The target is an ArsR family transcriptional regulator from Pseudomonas veronii.

Target sequence: MTDPMNPITLFKCLADDTRTKITMLVVSEGELCVCELTAALEMNQPKISRHLALLRSAGLLMDRRQGQWVYYRLNPDLPAWVTAVLKEVVDANQQWLETETKRLCAMNDRPINQAVCS

Starting nanobody binder, numbered sequentially along its chain: QVQLVESGGGLVQAGGSLRLSCAASGRTDLIVVMGWFRQAPGKERESVAAIRWLGGRTHYADSVKGRFTISRDNSKNTVYLQMNSLKPEDTAVYYCAANTYSVSTDEPSYDYWGQGTQVTVSS

Backbone model:
Amino acid sequence: MTDPMNPITLFKCLADDTRTKITMLVVSEGELCVCELTAALEMNQPKISRHLALLRSAGLLMDRRQGQWVYYRLNPDLPAWVTAVLKEVVDANQQWLETETKRLCAMNDRPINQAVCS
Amino acid sequence: QVQLVESGGGLVQAGGSLRLSCAASGRTDLIVVMGWFRQAPGKERESVAAIRWLGGRTHYADSVKGRFTISRDNSKNTVYLQMNSLKPEDTAVYYCAANTYSVSTDEPSYDYWGQGTQVTVSS
Repeated sequence: MTDPMNPITLFKCLADDTRTKITMLVVSEGELCVCELTAALEMNQPKISRHLALLRSAGLLMDRRQGQWVYYRLNPDLPAWVTAVLKEVVDANQQWLETETKRLCAMNDRPINQAVCS
Repeated sequence: QVQLVESGGGLVQAGGSLRLSCAASGRTDLIVVMGWFRQAPGKERESVAAIRWLGGRTHYADSVKGRFTISRDNSKNTVYLQMNSLKPEDTAVYYCAANTYSVSTDEPSYDYWGQGTQVTVSS
């Protein structure tokens, strides 16, 4: 079991530009590897990895390993209200992540072959 | 676990229209992309259209672009495939599929599948 998620824990965890963008990108994309996040945010891997560790420690994200890839996704055991809040934020703020989403869609070395990028 | 149920298939004359529906139930909160696939006799199953669950961005195969429209009803956990200007080569079993991992359109990325609905377009 992860730590209990309450509103203060959630909002404190997301009171950072980078962590909020990471979380919103993961919610929108389902799962992302560190390489995808570094490309989307144009940040170096050590910085991205530190933010991911904080998000995982808070119980918001979880990692999954497949071969040499480590993917991060929203913790499926989160309370429904947390998931609903995050999805509403993403749905209402699509334009805020437009640049990052375009960088993801332009990546040549993503683990997936083709994505819904419209 | 996600369950998908297609409906709306049938027989139609060339140039006609059909609308397929796919109702999702269960852990629909996990869905990232919904897609339609089709398989004609003797052919491999191919992607037709896909839609992101959040934001509604879409992807279409070249063979159906401009004729087919995928959409989602926000309130019903249902996706639709509006098929216009149907041709005999659109004859196939149409499958609804859900990808709960990523925004990939690749067939192996879809982990939940409906049983399919037959669409037959007569010339």

The structures and binding effects described here, however plausible, are computed rather than measured.

Q: Would you estimate that Ala50Val improves, impairs or maintains binding?

A: It likely improves it, and this design becomes the reference for subsequent edits. In CDR2, alanine and valine both only graze target Val116, so the local contacts don't explain the gain. Elsewhere, hydrogen bonds form to target Thr83 and Lys87, while those to Ser28 and Arg73 disappear.

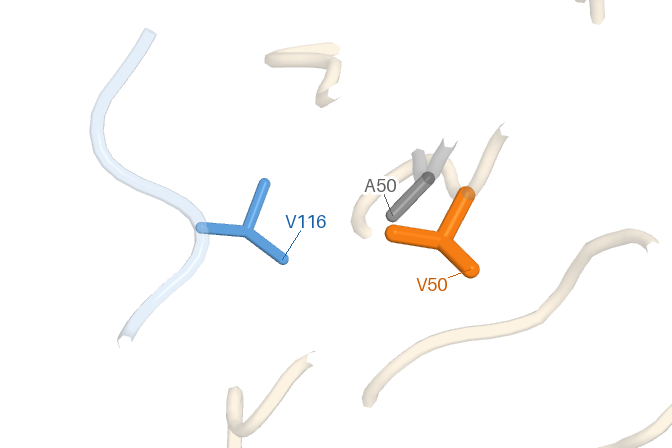
Ala50Val beside target Val116, with the old side chain gray, the new one orange and the target blue. Dashes in these pictures mark polar contacts in a single prediction; the discussion ignores those that don't recur across predictions.

Q: Does Val103Leu hurt binding?

A: Yes, predicted binding suffers badly, so valine stays. This CDR3 valine rests against target Glu29 and Ala115 and makes backbone hydrogen bonds with Glu29 and Val116. Leucine loses the bond to Val116, and binder Arg52 loses its salt bridge to target Glu29. The longer side chain probably unseats the loop.

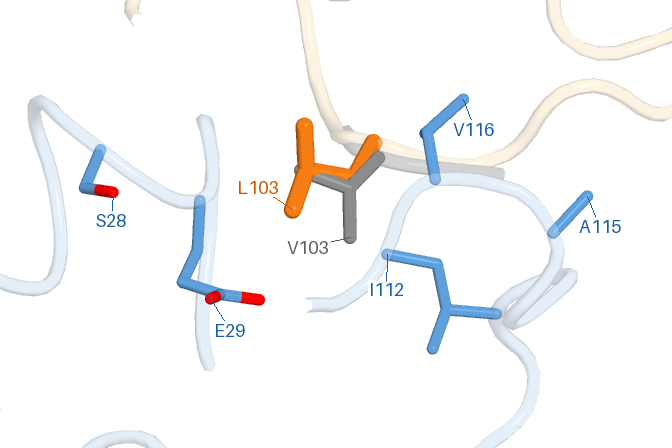
Val103Leu with target Ser28, Glu29, Ile112, Ala115 and Val116.

Q: Is Gly55Lys an upgrade or a downgrade?

A: A large predicted downgrade, and it is dropped. The CDR2 glycine brushes target Asp91 and Gln94, whereas lysine hydrogen-bonds to target Ser28. Meanwhile, binder Val33 and His59 lose their packing against target Val116, which may cost more than the new bond earns.

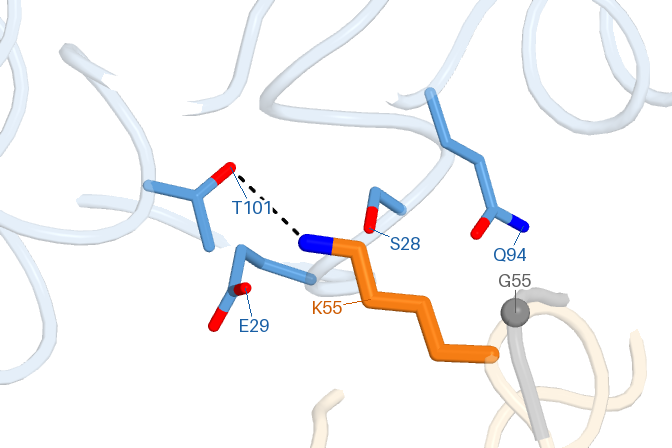
Gly55Lys with target Ser28, Glu29, Gln94 and Thr101.

Q: Would you label Ser102Asp a gain, a loss or neutral?

A: A predicted gain, making Ala50Val+Ser102Asp the reference. Serine in CDR3 only skims target Glu29, Gly30 and Ile112. Aspartate packs against Ile112, and binder Thr58 gains a backbone hydrogen bond with target Ser118. These additions may outweigh placing a negative charge near target Glu31.

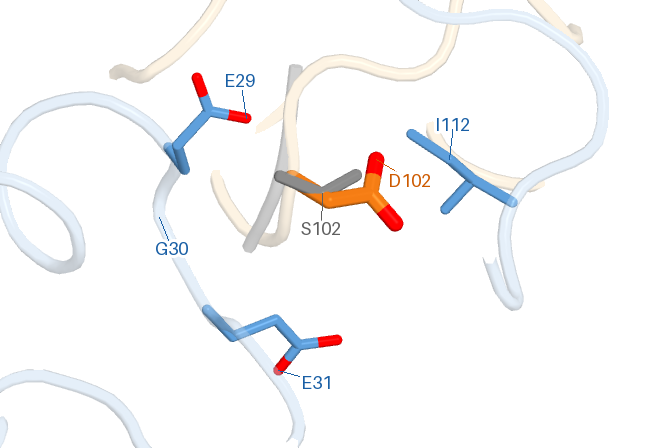
Ser102Asp with target Glu29, Gly30, Glu31 and Ile112.

Q: If you tried Tyr101Glu, what would you anticipate?

A: A steep decline in predicted binding, so the reference stands. The CDR3 tyrosine shares a backbone hydrogen bond with target Glu31; with glutamate, the binder cannot be placed reliably. Another acid beside binder Asp102 and target Glu31 plausibly concentrates too much negative charge.

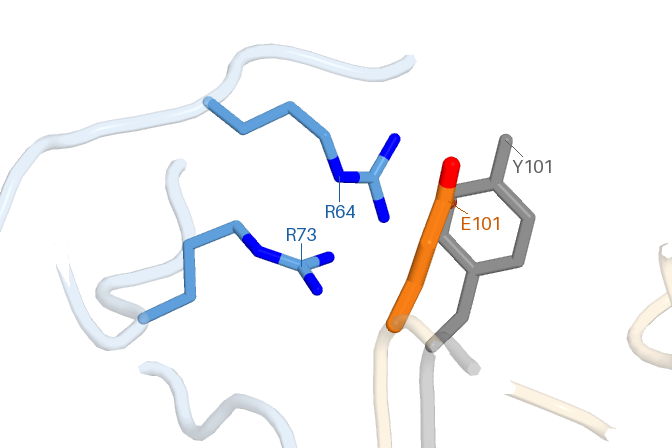
Tyr101Glu laid onto the reference pose, with target Arg64 and Arg73.

Q: What is your verdict on Asp29Gly: help, hindrance or neither?

A: A severe hindrance to modelled binding, and it is discarded. Asp29 in CDR1 hydrogen-bonds through its backbone to target Lys87, while the glycine design finds no convincing placement. Glycine could make the same bond, so its extra flexibility may be the trouble.

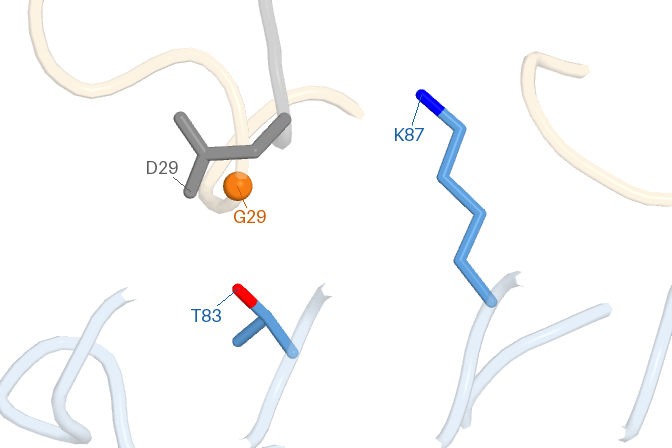
Asp29Gly with target Thr83 and Lys87.

Q: Do you expect Val33Ala to improve, impair or maintain binding?

A: It likely impairs it, so valine remains. Val33 in CDR1 lies against target Val116, a pairing of two hydrophobic side chains. Alanine keeps no steady contact, presumably because it is too short, and new packing from binder Val50 onto Val116 apparently fails to compensate.

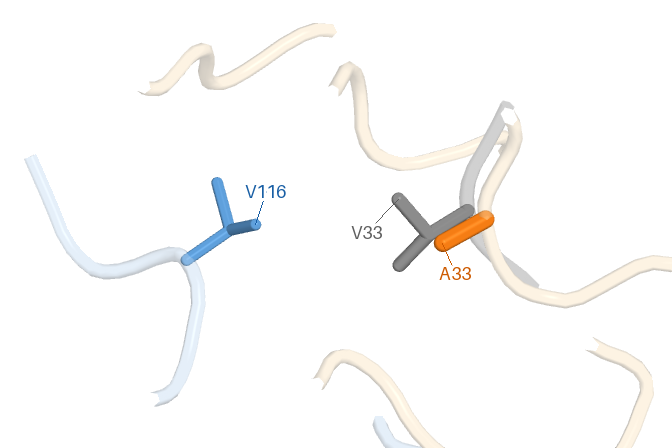
Val33Ala beside target Val116.

Q: Does Val33Trp hurt binding?

A: Yes, greatly in the prediction, and the reference is unchanged. Valine's contact with target Val116 gives way to an uncertain arrangement of the whole complex. Taken with the alanine result, this suggests a space sized for valine, which alanine underfills and tryptophan overcrowds.

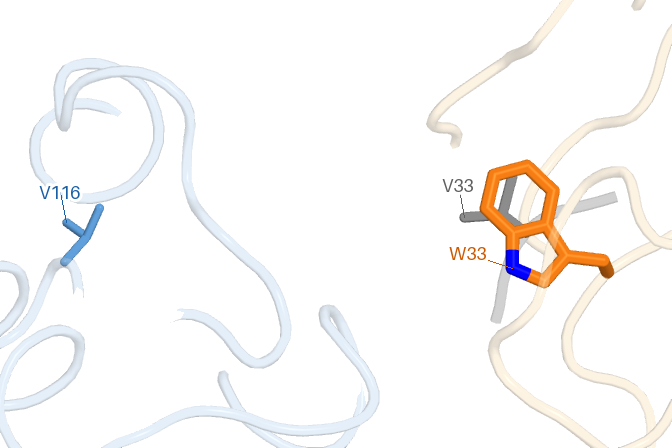
Val33Trp beside target Val116.

Q: For binding the target, is Asp106Ser an upgrade or a downgrade?

A: A predicted downgrade, so aspartate stays. In the reference, this CDR3 residue lightly touches target Asn113 and Gln114; serine grazes only Asn113. That small difference explains little, although binder Thr105 also stops packing against target Gln114, and binder Thr58 loses its bond to target Ser118.

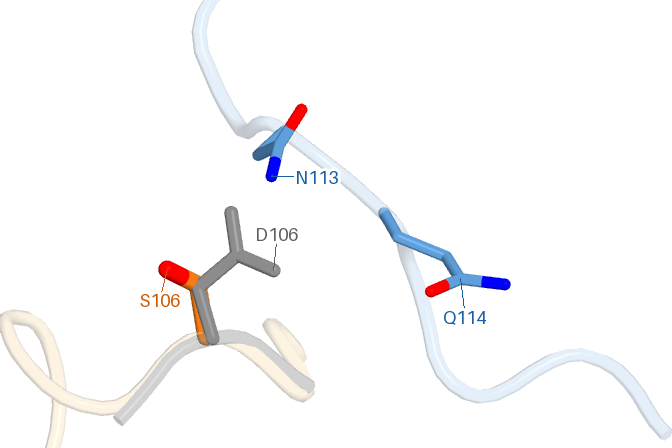
Asp106Ser with target Asn113 and Gln114.

Q: Is Asp106Asn best labelled gain, loss or neutral?

A: A large computed loss, and it is not kept. The binder shifts, leaving asparagine in faint contact with target Arg64 instead of Asn113 and Gln114. CDR2 gives up contacts with target Val116, Cys117 and Ser118. Since asparagine is nearly aspartate's size, the charge or hydrogen-bonding pattern probably matters.

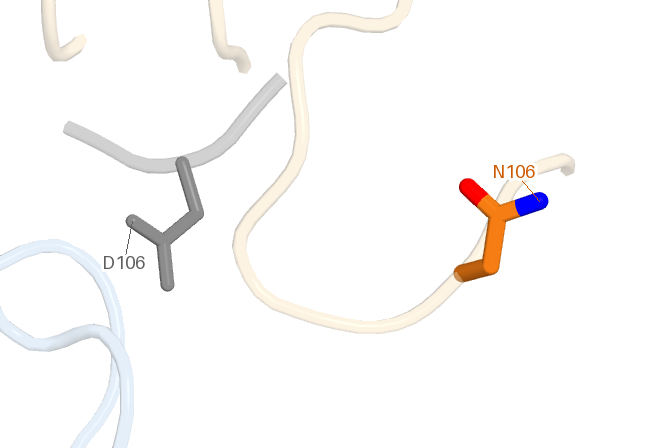
Asp106Asn, with the old binder laid onto the new pose and no target residue near enough to draw.

Q: What outcome would you anticipate from Ser104Val?

A: A sharp fall in predicted binding, so serine is retained. Ser104 in CDR3 nestles against target Ile112, but the valine design has no dependable bound structure. Although a hydrophobic neighbour might seem to suit valine, its branching may crowd the loop.

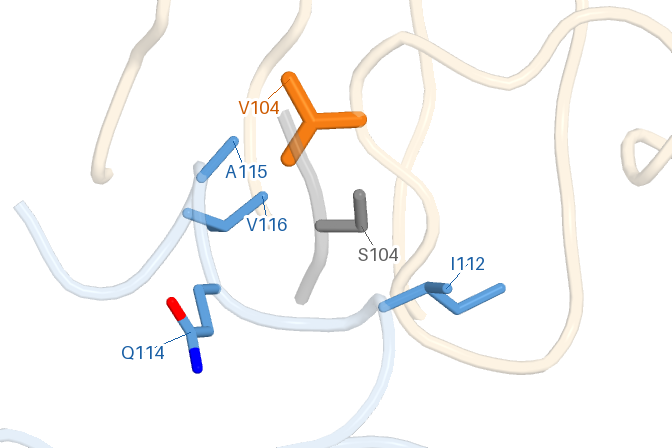
Ser104Val with target Ile112, Gln114, Ala115 and Val116.

Q: With binder Asp102 now present, is Val103Leu a help, a hindrance or neither?

A: Again a major predicted hindrance, and again dropped. Valine packs against target Glu29 and Ala115 and pairs its backbone with Val116. This time leucine leaves the binder's position unresolved. Poor results in two backgrounds suggest a tight limit on shape.

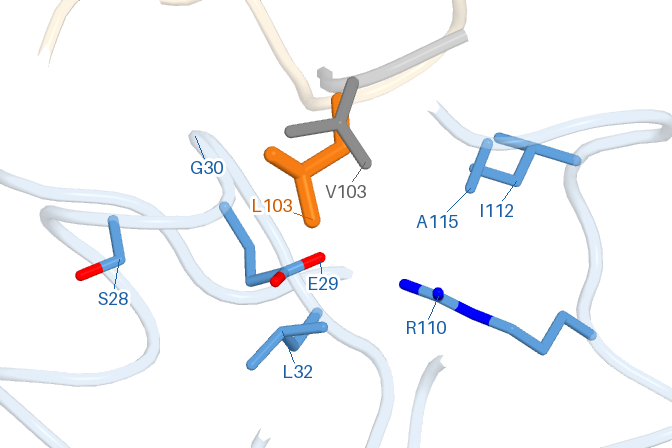
Val103Leu laid onto the reference pose, with target residues including Glu29, Ile112 and Ala115.

Q: In your estimation, does Tyr101Trp improve, impair or maintain binding?

A: It likely impairs it severely, and the reference holds. Tyrosine's backbone bonds to target Glu31, whereas tryptophan yields no trustworthy complex. Being aromatic appears insufficient, and the broad, rigid double ring may not fit.

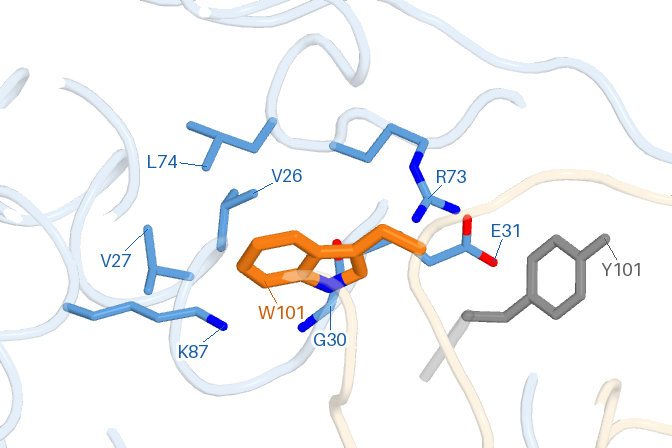
Tyr101Trp laid onto the reference pose, with target residues including Gly30, Glu31 and Arg73.

Q: Does Asp106Ile hurt binding?

A: Yes, modelled binding is far worse, so aspartate remains. Light contact with target Asn113 and Gln114 becomes hydrophobic packing against Tyr71 and Ile112. However, the binder moves, and its Arg52 loses both the salt bridge to target Glu29 and the hydrogen bond to Val116. The new packing seems a poor exchange.

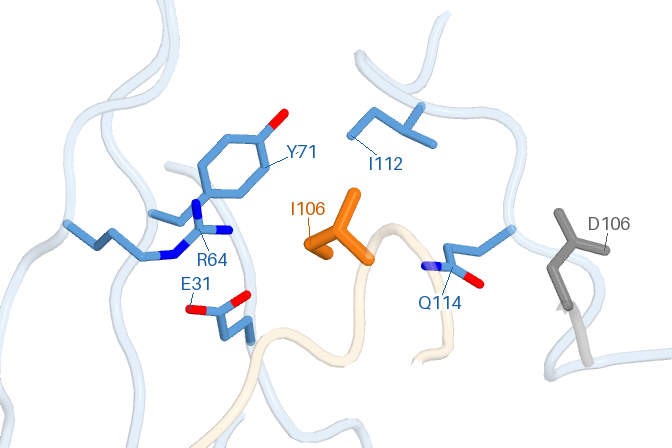
Asp106Ile, the old binder laid onto the new pose, with target Glu31, Arg64, Tyr71, Ile112 and Gln114.

Q: Would you call Tyr101Arg an upgrade or a downgrade?

A: A predicted upgrade, and it joins the reference. Arginine keeps the backbone bond with target Glu31 and now packs against that residue too, while binder Leu54 gains packing against target Lys87. A flexible, positive side chain plausibly suits the acidic surroundings of target Glu31 and binder Asp102, despite the like charge of target Arg64 nearby. That reading also fits the losses with negative glutamate and bulky tryptophan.

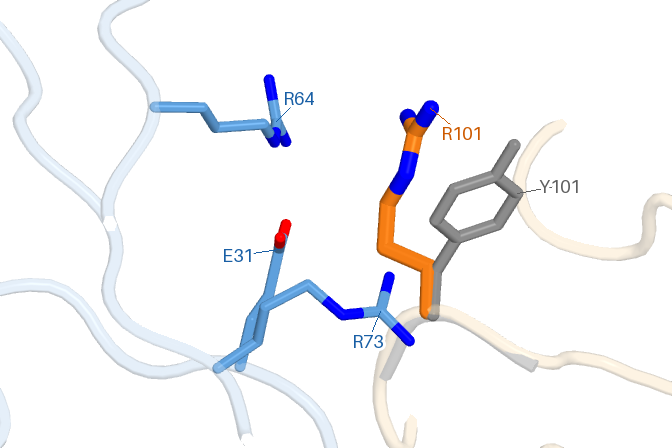
Tyr101Arg with target Glu31, Arg64 and Arg73.

Q: How would you label Arg52Pro: gain, loss or neutral?

A: A heavy predicted loss, so arginine stays. Arg52 in CDR2 forms a salt bridge with target Glu29, hydrogen-bonds to the backbone of Val116 and packs against it. With proline, no reliable binding arrangement emerges. It lacks the reach, charge and hydrogen-bond donors, and may also distort the backbone.

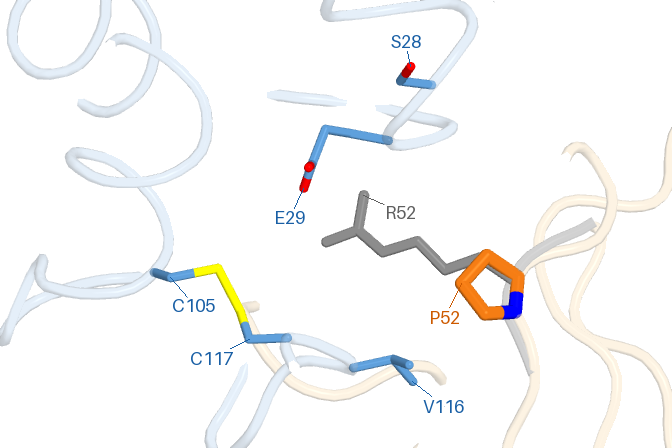
Arg52Pro laid onto the reference pose, with target Ser28, Glu29, Cys105, Val116 and Cys117.

Q: If you tried Asp106Leu, what would you expect?

A: A large decline in computed binding, leaving the reference as it is. Aspartate now hydrogen-bonds to target Asn113, which leucine's side chain cannot do, and the leucine design's placement is uncertain. All four replacements remove the carboxylate, suggesting that it helps position this end of CDR3.

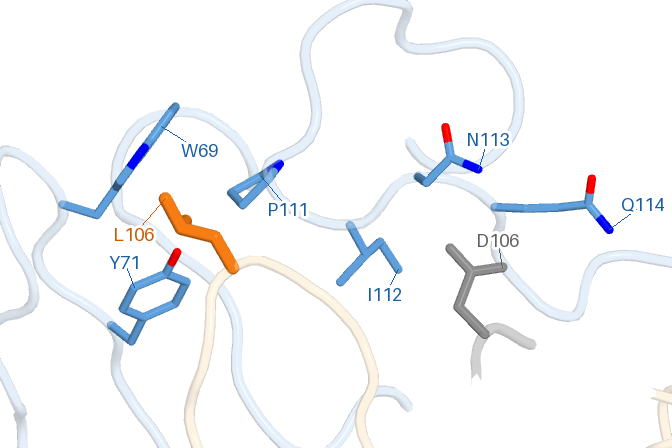
Asp106Leu laid onto the reference pose, with target residues including Tyr71, Ile112, Asn113 and Gln114.

The best design overall is Ala50Val+Tyr101Arg+Ser102Asp, predicted to bind far better than the start, with a confidently modelled interface.

Final sequence: QVQLVESGGGLVQAGGSLRLSCAASGRTDLIVVMGWFRQAPGKERESVAVIRWLGGRTHYADSVKGRFTISRDNSKNTVYLQMNSLKPEDTAVYYCAANTRDVSTDEPSYDYWGQGTQVTVSS

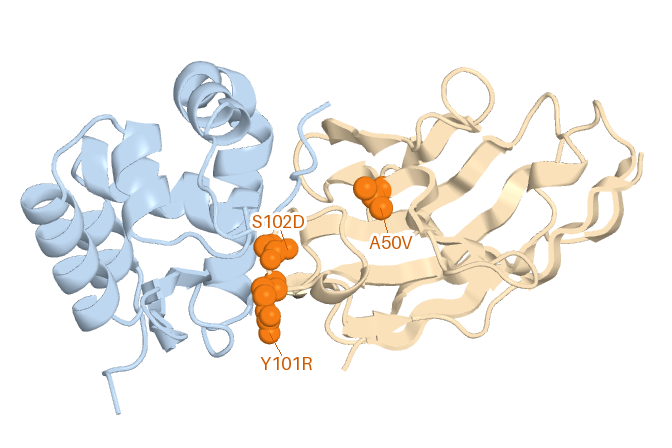
The final complex, with the target pale blue, the binder pale orange and the changed side chains as orange spheres.

The predictions favor a binder that holds two stretches of the target together: Glu29 to Glu31, and the tail from Ile112 to Ser118. Binder Arg52 and Val103 bridge them, one with a long, positive side chain and the other with a compact hydrophobic one. Binder Val33, His59 and Thr105 surround target Val116, while binder Asp29 and Leu54 engage the target helix at Lys87.

On the binder, the preferred choices are valine at 33, 50 and 103, arginine at 52 and 101, aspartate at 29, 102 and 106, and the small Gly55 and Ser104. The predictions argue against added bulk at 33, 55, 103 or 104, shrinking 33, glycine at 29, proline at 52, an acid or tryptophan at 101, and removing the carboxylate at 106. New contacts appear to be worth little when they loosen the hold on the target's tail.